# Fitting a nanobody around an exposed tryptophan

A tryptophan sat on a strand at the center of this binding site, with a small hydrophobic patch beside it and several arginines nearby. The target was a nucleotidyltransferase from Microbacteriaceae, or possibly one domain of it, and the binder was a 118-residue nanobody. Structures and outcomes alike were computed, so every verdict on binding is a prediction and none is a measurement.

Target sequence: MMLHDRVAVWLDERGVPRRLVYAGERYRVSDAPTVLPATPINEWTMHPTAGLGGGWRFQATTITGDCRVFDVRLDSARNEWVLVGTYE

Starting nanobody: QVQLVESGGGLVQAGGSLRLSCAASGSISSIAMIGWYRQAPGKERELVAAIDTEDGETYYADSVKGRFTISRDNAKNTVYLQMNSLKPEDTAVYYCAALDVVSLGLYWGQGTQVTVSS

Co-folded model of the target and the binder:
Amino acid sequence: MMLHDRVAVWLDERGVPRRLVYAGERYRVSDAPTVLPATPINEWTMHPTAGLGGGWRFQATTITGDCRVFDVRLDSARNEWVLVGTYE
Amino acid sequence: QVQLVESGGGLVQAGGSLRLSCAASGSISSIAMIGWYRQAPGKERELVAAIDTEDGETYYADSVKGRFTISRDNAKNTVYLQMNSLKPEDTAVYYCAALDVVSLGLYWGQGTQVTVSS
């Protein structure tokens, strides 16, 4: 299921995600993030996910040990990170 | 909301040192990451150094490792960047930045100019 919740993603010196804030919780990236392919832009569609650029998939963990996988993408028009999926 | 005030910039000869300060005020308990970015003329803004306010983990750009040290004074809500062995390539406007857990965005200071003459 595609999600559109806003998240904060902090990128390290090489542009790689290391921290995420979602639903009031601070997460630390706990694996090696992988790049998601860019979503194609179709000028004939007004779909809400149109225009989302490339993104990342990573596992991240709270200080209390709660662990989830996150798929995030940058909405470059709004300069905001959006959650497009989360698992487990 | 968070307010960030930088100080300590200036003109220095290559090989010299400067110490930048960033005083944070306002809703400081909601700051997750705080650190320094810089932007040289004609270049994109880049991360220089940052510190996690919860566990103290630090990050440094490869170009400054071993020369710059980020530190935090919890009592003063102030973050410092000690810059040693400065090079002309370090010339830039240095911005303090903080990631806020409530607004989900970065707050930026006004910037302080650092100029390293050869």

Residues are numbered sequentially along each chain, with no antibody numbering scheme. In the starting model, the target's tryptophan, W10, was surrounded by binder residues M33, L47, A50, Y59 and L99. The nanobody's acidic CDR2 loop faced target R19, R26 and R28, while CDR3 reached across target R6, V7, A8 and V21. At each step, a script made one or two substitutions in the best design so far, called the parent.

## Step 1: V101T

V101T, in CDR3, was predicted to strengthen binding and was carried forward. Valine had packed against target V21 and R26, and threonine kept both contacts. The two side chains have nearly the same shape, but threonine trades a methyl for a hydroxyl. That may suit a spot next to a charged arginine, although no new contact appeared to explain the gain.

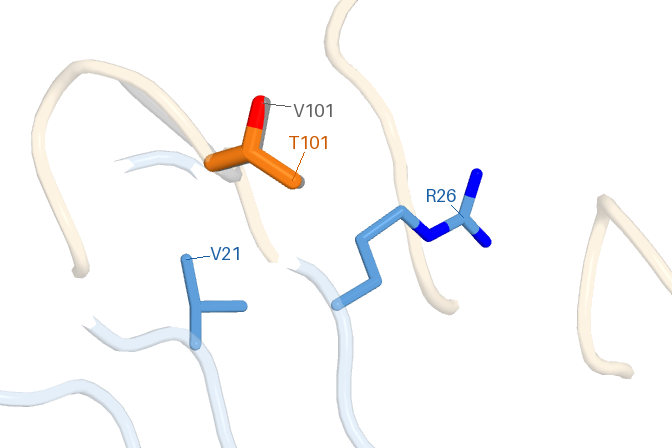
V101T beside target V21 and R26, with the old side chain in gray, the new one in orange and target residues in blue. The close-ups each come from a single predicted structure, whose polar contacts are dashed; some don't hold up in repeat predictions, and the text doesn't count them.

## Step 2: Y59S

With Y59S in CDR2, predicted affinity decreased sharply. The tyrosine had lain against target W10, D12 and R18 and hydrogen-bonded to R19, whereas serine made no lasting contact. Elsewhere, binder L106 picked up W10 and a backbone hydrogen bond to target R26 passed from A32 to I31, while D52 lost its salt bridge to R26. Those shifts apparently could not make up for a missing aromatic ring.

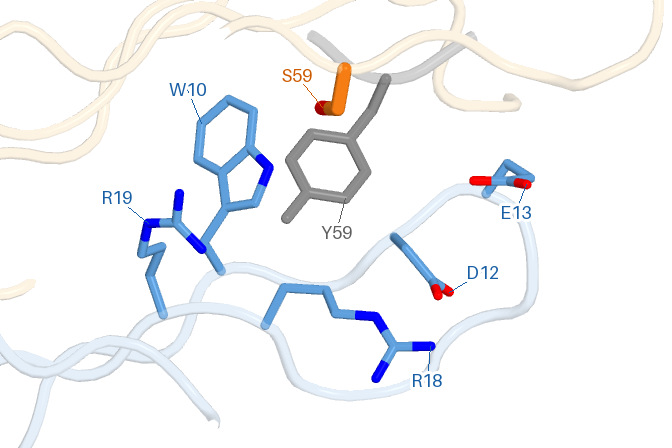
Y59S with target W10, D12, E13, R18 and R19.

## Step 3: E57Q/L104R

The pair E57Q/L104R came out far behind in the prediction, and no reliable bound structure emerged. In the parent, E57 in CDR2 formed a salt bridge with target R19, and L104 in CDR3 covered target R6, V7, A8 and V21. An arginine seems a poor match for that largely nonpolar patch, especially near R6, but the two effects could not be separated.

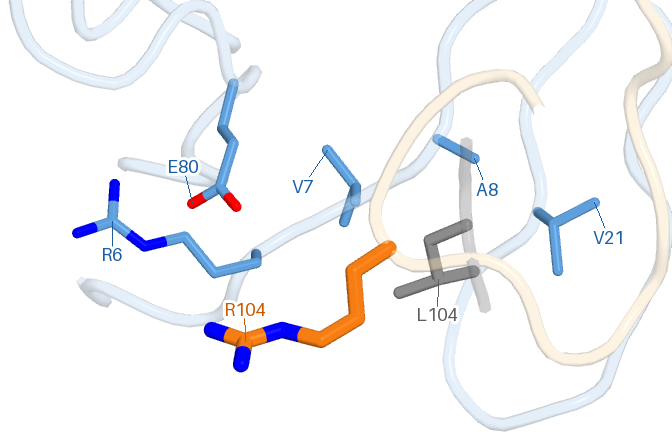
L104R with target R6, V7, A8, V21 and E80.

## Step 4: E57D/L104A

Predicted binding was greatly reduced by E57D/L104A, which also left the binder's placement uncertain. Both side chains became shorter. Aspartate kept its charge but may have fallen short of target R19, and alanine offered much less surface to the patch around target A8 and V21. Either could have caused the drop.

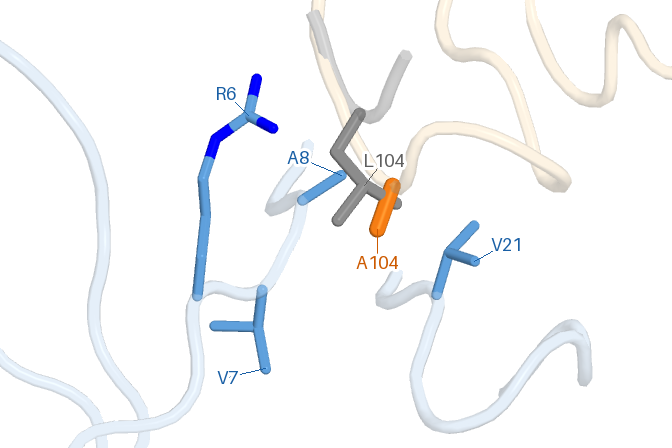
L104A with target R6, V7, A8 and V21.

## Step 5: T101W/G105S

T101W/G105S was predicted to weaken binding severely. Within CDR3, T101 had fitted against target V21 and R26, while G105 only grazed target R6. The variant gave no dependable complex to inspect. Tryptophan may have been too bulky, or the loop may have needed glycine's flexibility.

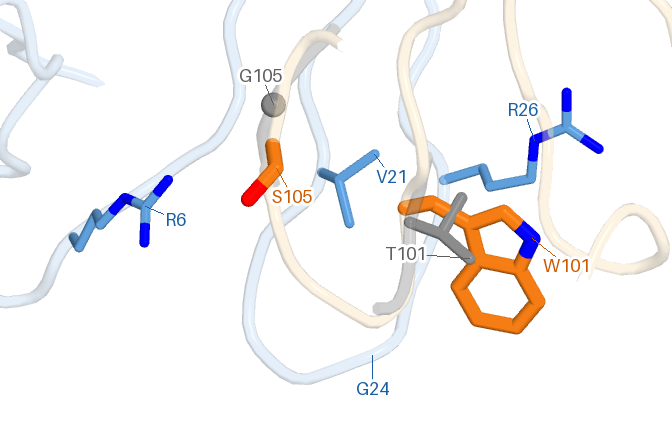
T101W and G105S with target R6, V21, G24 and R26.

## Step 6: E54D

E54D, in CDR2, fell well behind the parent in the prediction. Glutamate had packed against target R26, R28 and I63 and formed a salt bridge with R28. Aspartate, one methylene shorter, packed and paired only with R26. Since the charge was the same, the loss probably reflected reach and packing.

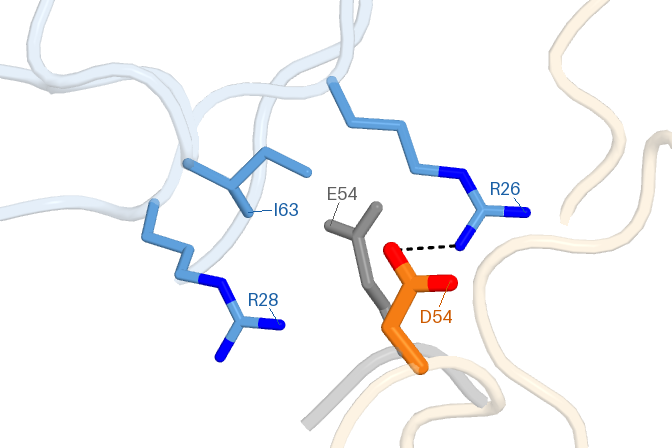
E54D with target R26, R28 and I63.

## Step 7: E57Q/Y59W

Predicted affinity increased with E57Q/Y59W, and this design became the parent. Q57 made a hydrogen bond to target R19 in place of the salt bridge. W59 packed on target W10 and R19, giving up the tyrosine's contacts with D12 and R18 and its hydrogen bond to R19. Binder L99 also lost touch with W10.

A broad indole ring is a plausible partner for both a tryptophan and an arginine, though neither substitution can take the credit alone. The result did show that Q57 could be tolerated, which cast more suspicion on L104R in step 3.

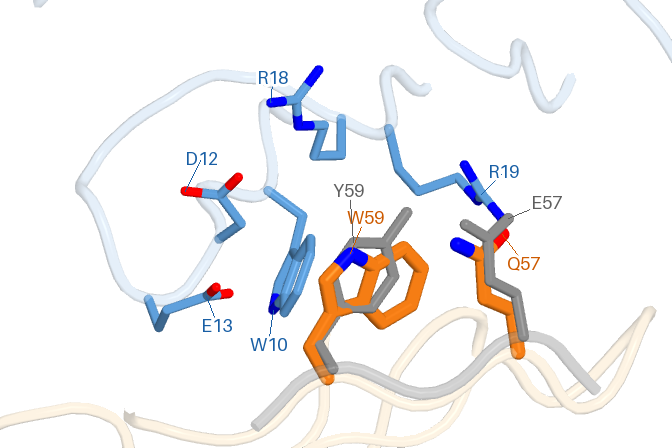
Y59W and E57Q with target W10, D12, E13, R18 and R19.

## Step 8: T53Q/L99F

For T53Q/L99F, predicted binding was much reduced, and the model found no convincing way to dock the nanobody. T53 in CDR2 had hydrogen-bonded to target R26, and L99 in CDR3 had rested on target A8. Both replacements were larger, so crowding was a possible cause at either position.

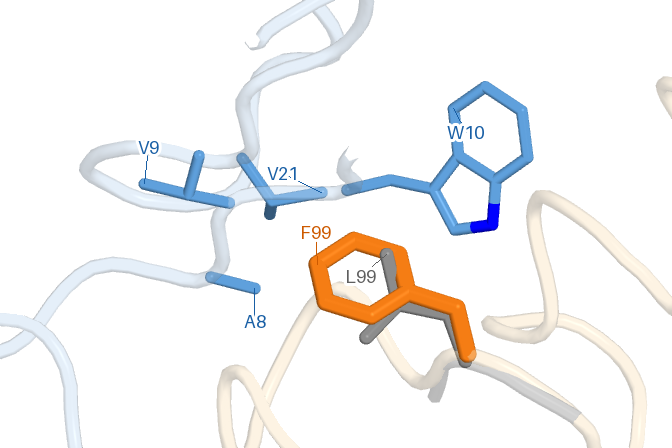
L99F laid onto the parent's pose, with target A8, V9, W10 and V21.

## Step 9: S103I

S103I left predicted binding essentially unchanged, so the parent was kept. This CDR3 position hydrogen-bonded to target R6 through its backbone, which isoleucine did just as serine had. The new side chain added no packing. Elsewhere, binder E54 lost its salt bridge to target R28 at no clear cost.

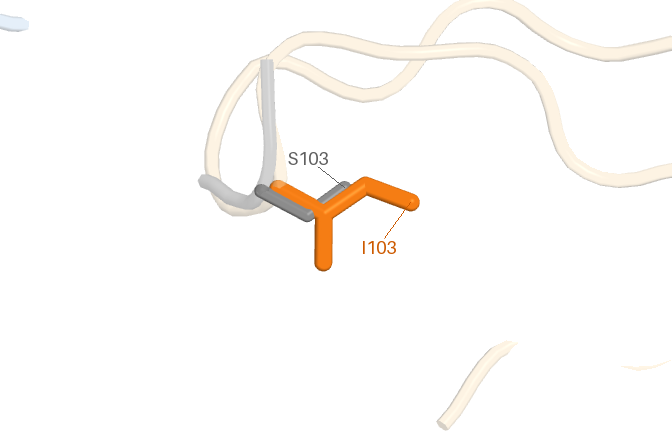
S103I, with no target residue close enough to be drawn.

## Step 10: D55Q

Predicted affinity dropped steeply with D55Q. In CDR2, D55 had formed salt bridges with both target R19 and R28, and had packed against R28. The glutamine variant could not be placed with confidence. A longer, neutral amide was probably a poor stand-in for a carboxylate shared between two arginines.

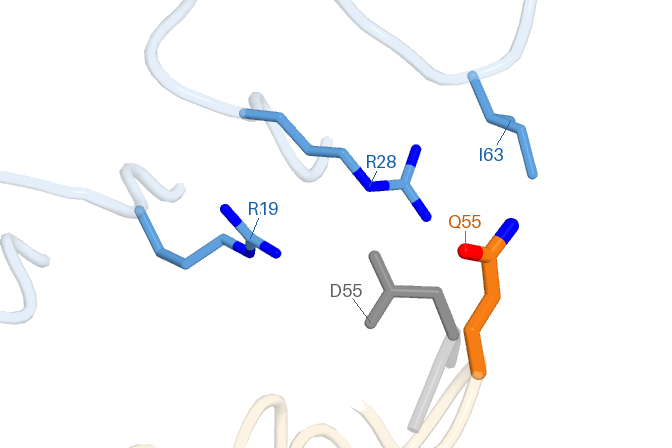
D55Q laid onto the parent's pose, with target R19, R28 and I63.

## Step 11: L104F

L104F was predicted to weaken binding considerably. Phenylalanine still touched target R6 and V7, but lost leucine's contacts with A8 and V21. The rest of CDR3 changed too: T101 left target R26 and S103 lost its backbone hydrogen bond to R6, although L99 regained W10. Being hydrophobic was apparently not enough, and the flat ring may have fitted less well than a branched chain.

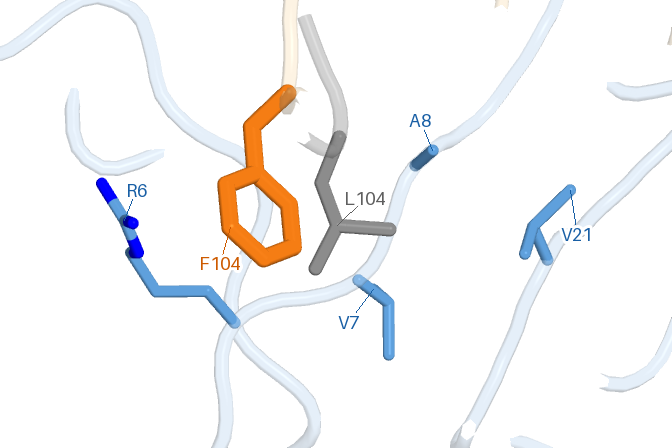
L104F with target R6, V7, A8 and V21.

## Step 12: A50V

A50V, at the base of CDR2, came out far behind in the prediction and produced no trustworthy complex. The alanine had packed directly against target W10. Valine adds just two methyl groups, which suggests there was very little spare room beside the tryptophan.

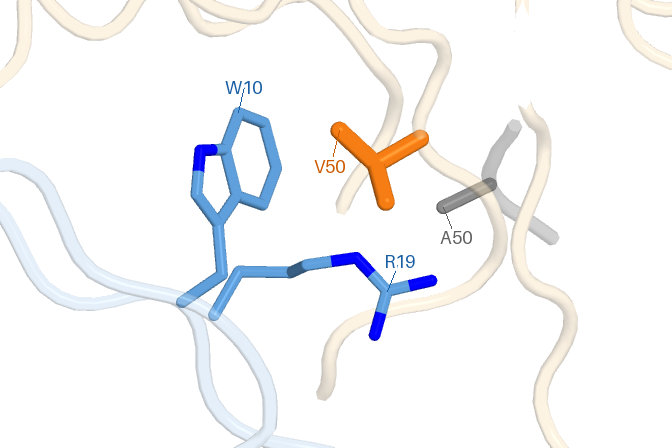
A50V with target W10 and R19.

## Step 13: Q57R

With Q57R, predicted binding was sharply reduced, and the binding mode became uncertain. Glutamine had hydrogen-bonded to target R19, the same residue that the original glutamate paired with. Arginine would bring a bulky positive group up against another one, so repulsion was a likely cause.

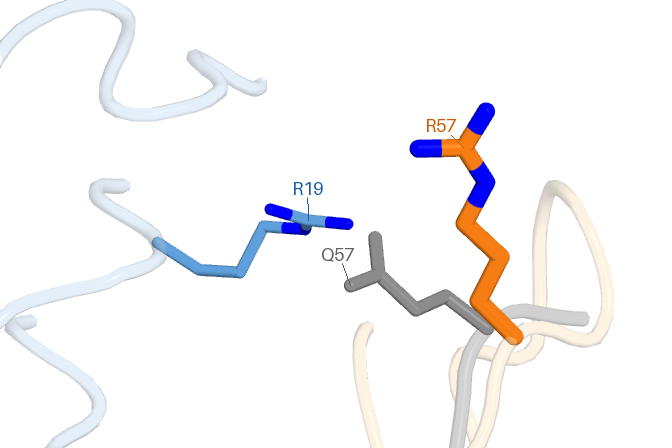
Q57R laid onto the parent's pose, with target R19.

## Step 14: A50V/T101D

A50V/T101D brought a large decrease in predicted affinity. There was no reliable structure in which to follow A50's contact with target W10 or T101's with V21 and R26. Aspartate might pair with R26, but would also put a charge beside nonpolar V21. Because A50V alone had been so costly, the result said little about T101D.

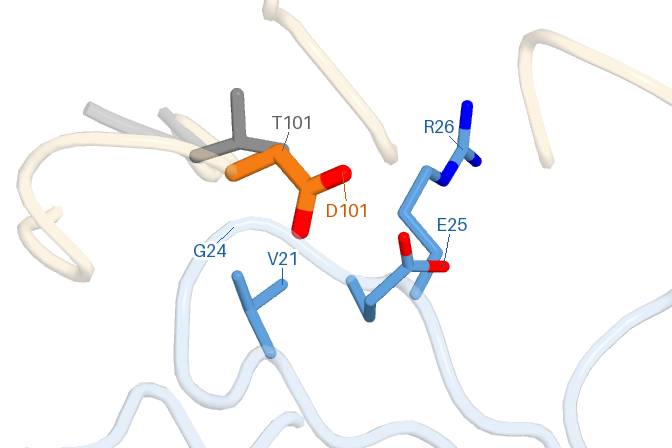
T101D laid onto the parent's pose, with target V21, G24, E25 and R26.

## Step 15: A32W

A32W, in CDR1, improved predicted binding and was adopted. Alanine had contributed only a backbone hydrogen bond to target R26. Tryptophan instead packed against target R19, V21, R26 and R28. Aromatic rings sit well against both the aliphatic stems and the charged tips of arginines, which probably explains the gain.

CDR2 rearranged its contacts alongside. D52 switched a salt bridge from target R26 to R28, E54 traded packing on R26 for a salt bridge with it, and T53 lost its hydrogen bond to R26.

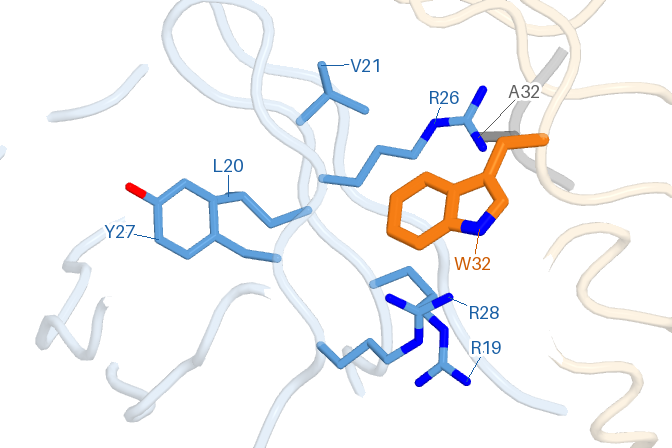
A32W with target R19, L20, V21, R26, Y27 and R28.

## Step 16: T101R/S103R

The CDR3 pair T101R/S103R was predicted to weaken binding greatly. R101 still packed on target R26, but brought a like charge close to it and no longer touched V21. R103 had no stable contact, so the backbone hydrogen bond to target R6 was gone. Extra positive charge probably suited this arginine-rich surface poorly, though neither substitution was tried alone.

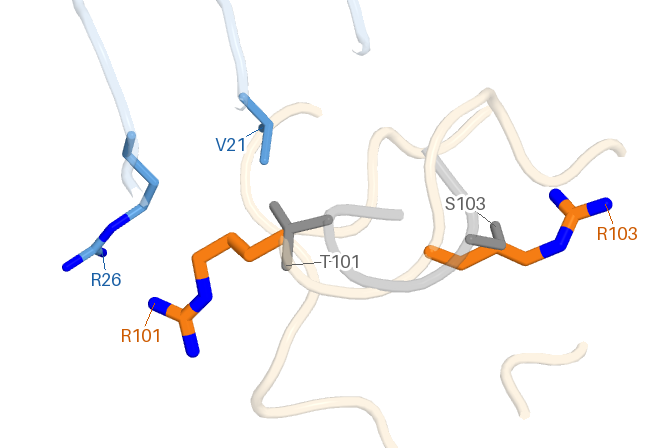
T101R and S103R with target V21 and R26.

## Step 17: D55G

D55G trailed the parent by a wide margin in the prediction. Glycine made no lasting contact where aspartate had bridged target R19 and R28. Binder S30 gained a backbone hydrogen bond to target R26, but S103 lost its bond to R6 and L104 came off V7. With both glutamine and glycine faring badly, the carboxylate looked like the important feature here.

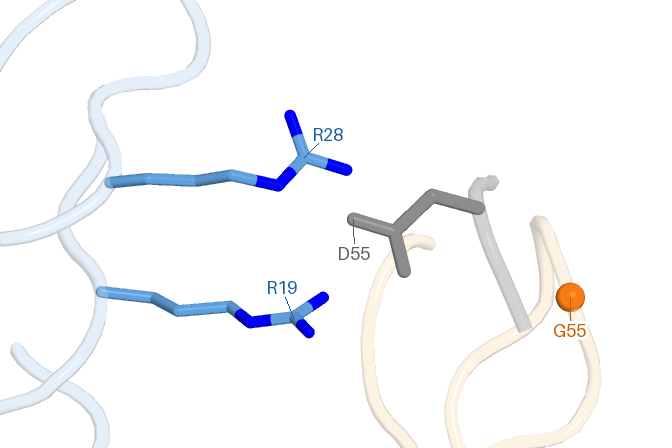
D55G with target R19 and R28.

## Step 18: S29E/M33F

Predicted affinity decreased substantially with S29E/M33F in CDR1. Position 29 only brushed target R26 as either serine or glutamate. F33 packed on target W10 and R19 as methionine had, and binder Y37 gained a hydrogen bond to W10. The contacts did not explain the drop, and it could not be assigned to either substitution.

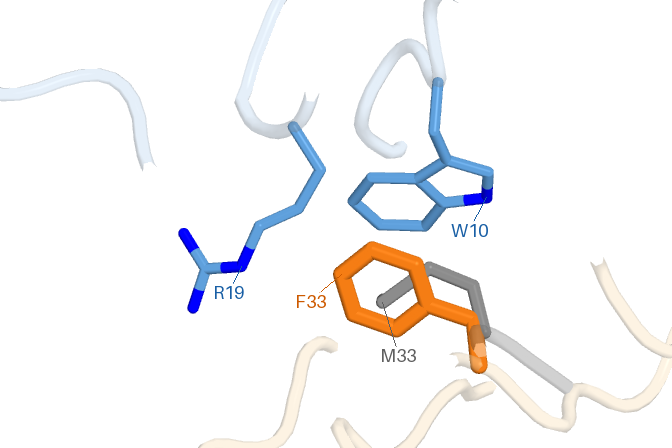
M33F with target W10 and R19.

## The resulting design

The best design was the one from step 15, which carried A32W/E57Q/Y59W/V101T. It came out far ahead of the starting nanobody in the prediction, with a confidently modelled interface.

Final nanobody: QVQLVESGGGLVQAGGSLRLSCAASGSISSIWMIGWYRQAPGKERELVAAIDTEDGQTWYADSVKGRFTISRDNAKNTVYLQMNSLKPEDTAVYYCAALDTVSLGLYWGQGTQVTVSS

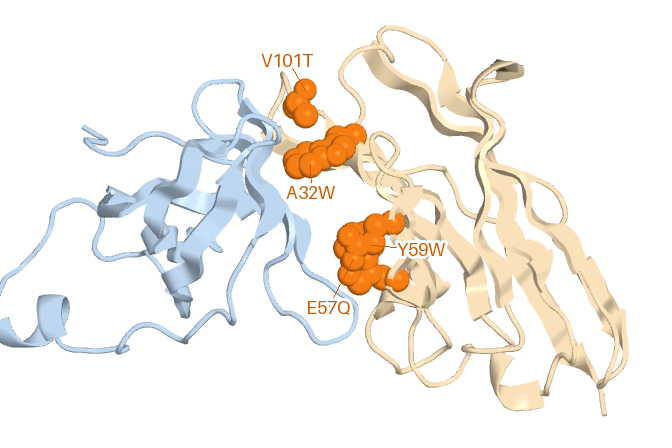
The whole final complex, with the target in pale blue, the binder in pale orange and the side chains that differ from the start as orange spheres.

## What this target wants from a binder

Around target W10, the predictions favored a large aromatic at binder position 59 and a small alanine at 50, with M33 and framework L47 completing the packing. Both serine at 59 and valine at 50 were costly.

At the target's R19, R26 and R28, they favored a tryptophan at binder position 32 together with the acidic CDR2 residues D52, E54 and D55. Position 55 appeared to need its negative charge, and position 54 the length of glutamate. Position 57 could hold a neutral hydrogen-bonding glutamine, at least alongside W59.

In CDR3, the favored arrangement put a leucine at 104 over target R6, V7, A8 and V21, and a small threonine at 101 against V21 and R26. Position 103 bound through its backbone and accepted either serine or isoleucine.

The predictions argued against adding arginines opposite the target's own, since every variant that did so fell far behind. They also argued against assuming that a conservative substitution is safe: E54D, A50V and L104F each kept the chemical class, changed the size or shape, and sharply reduced predicted binding.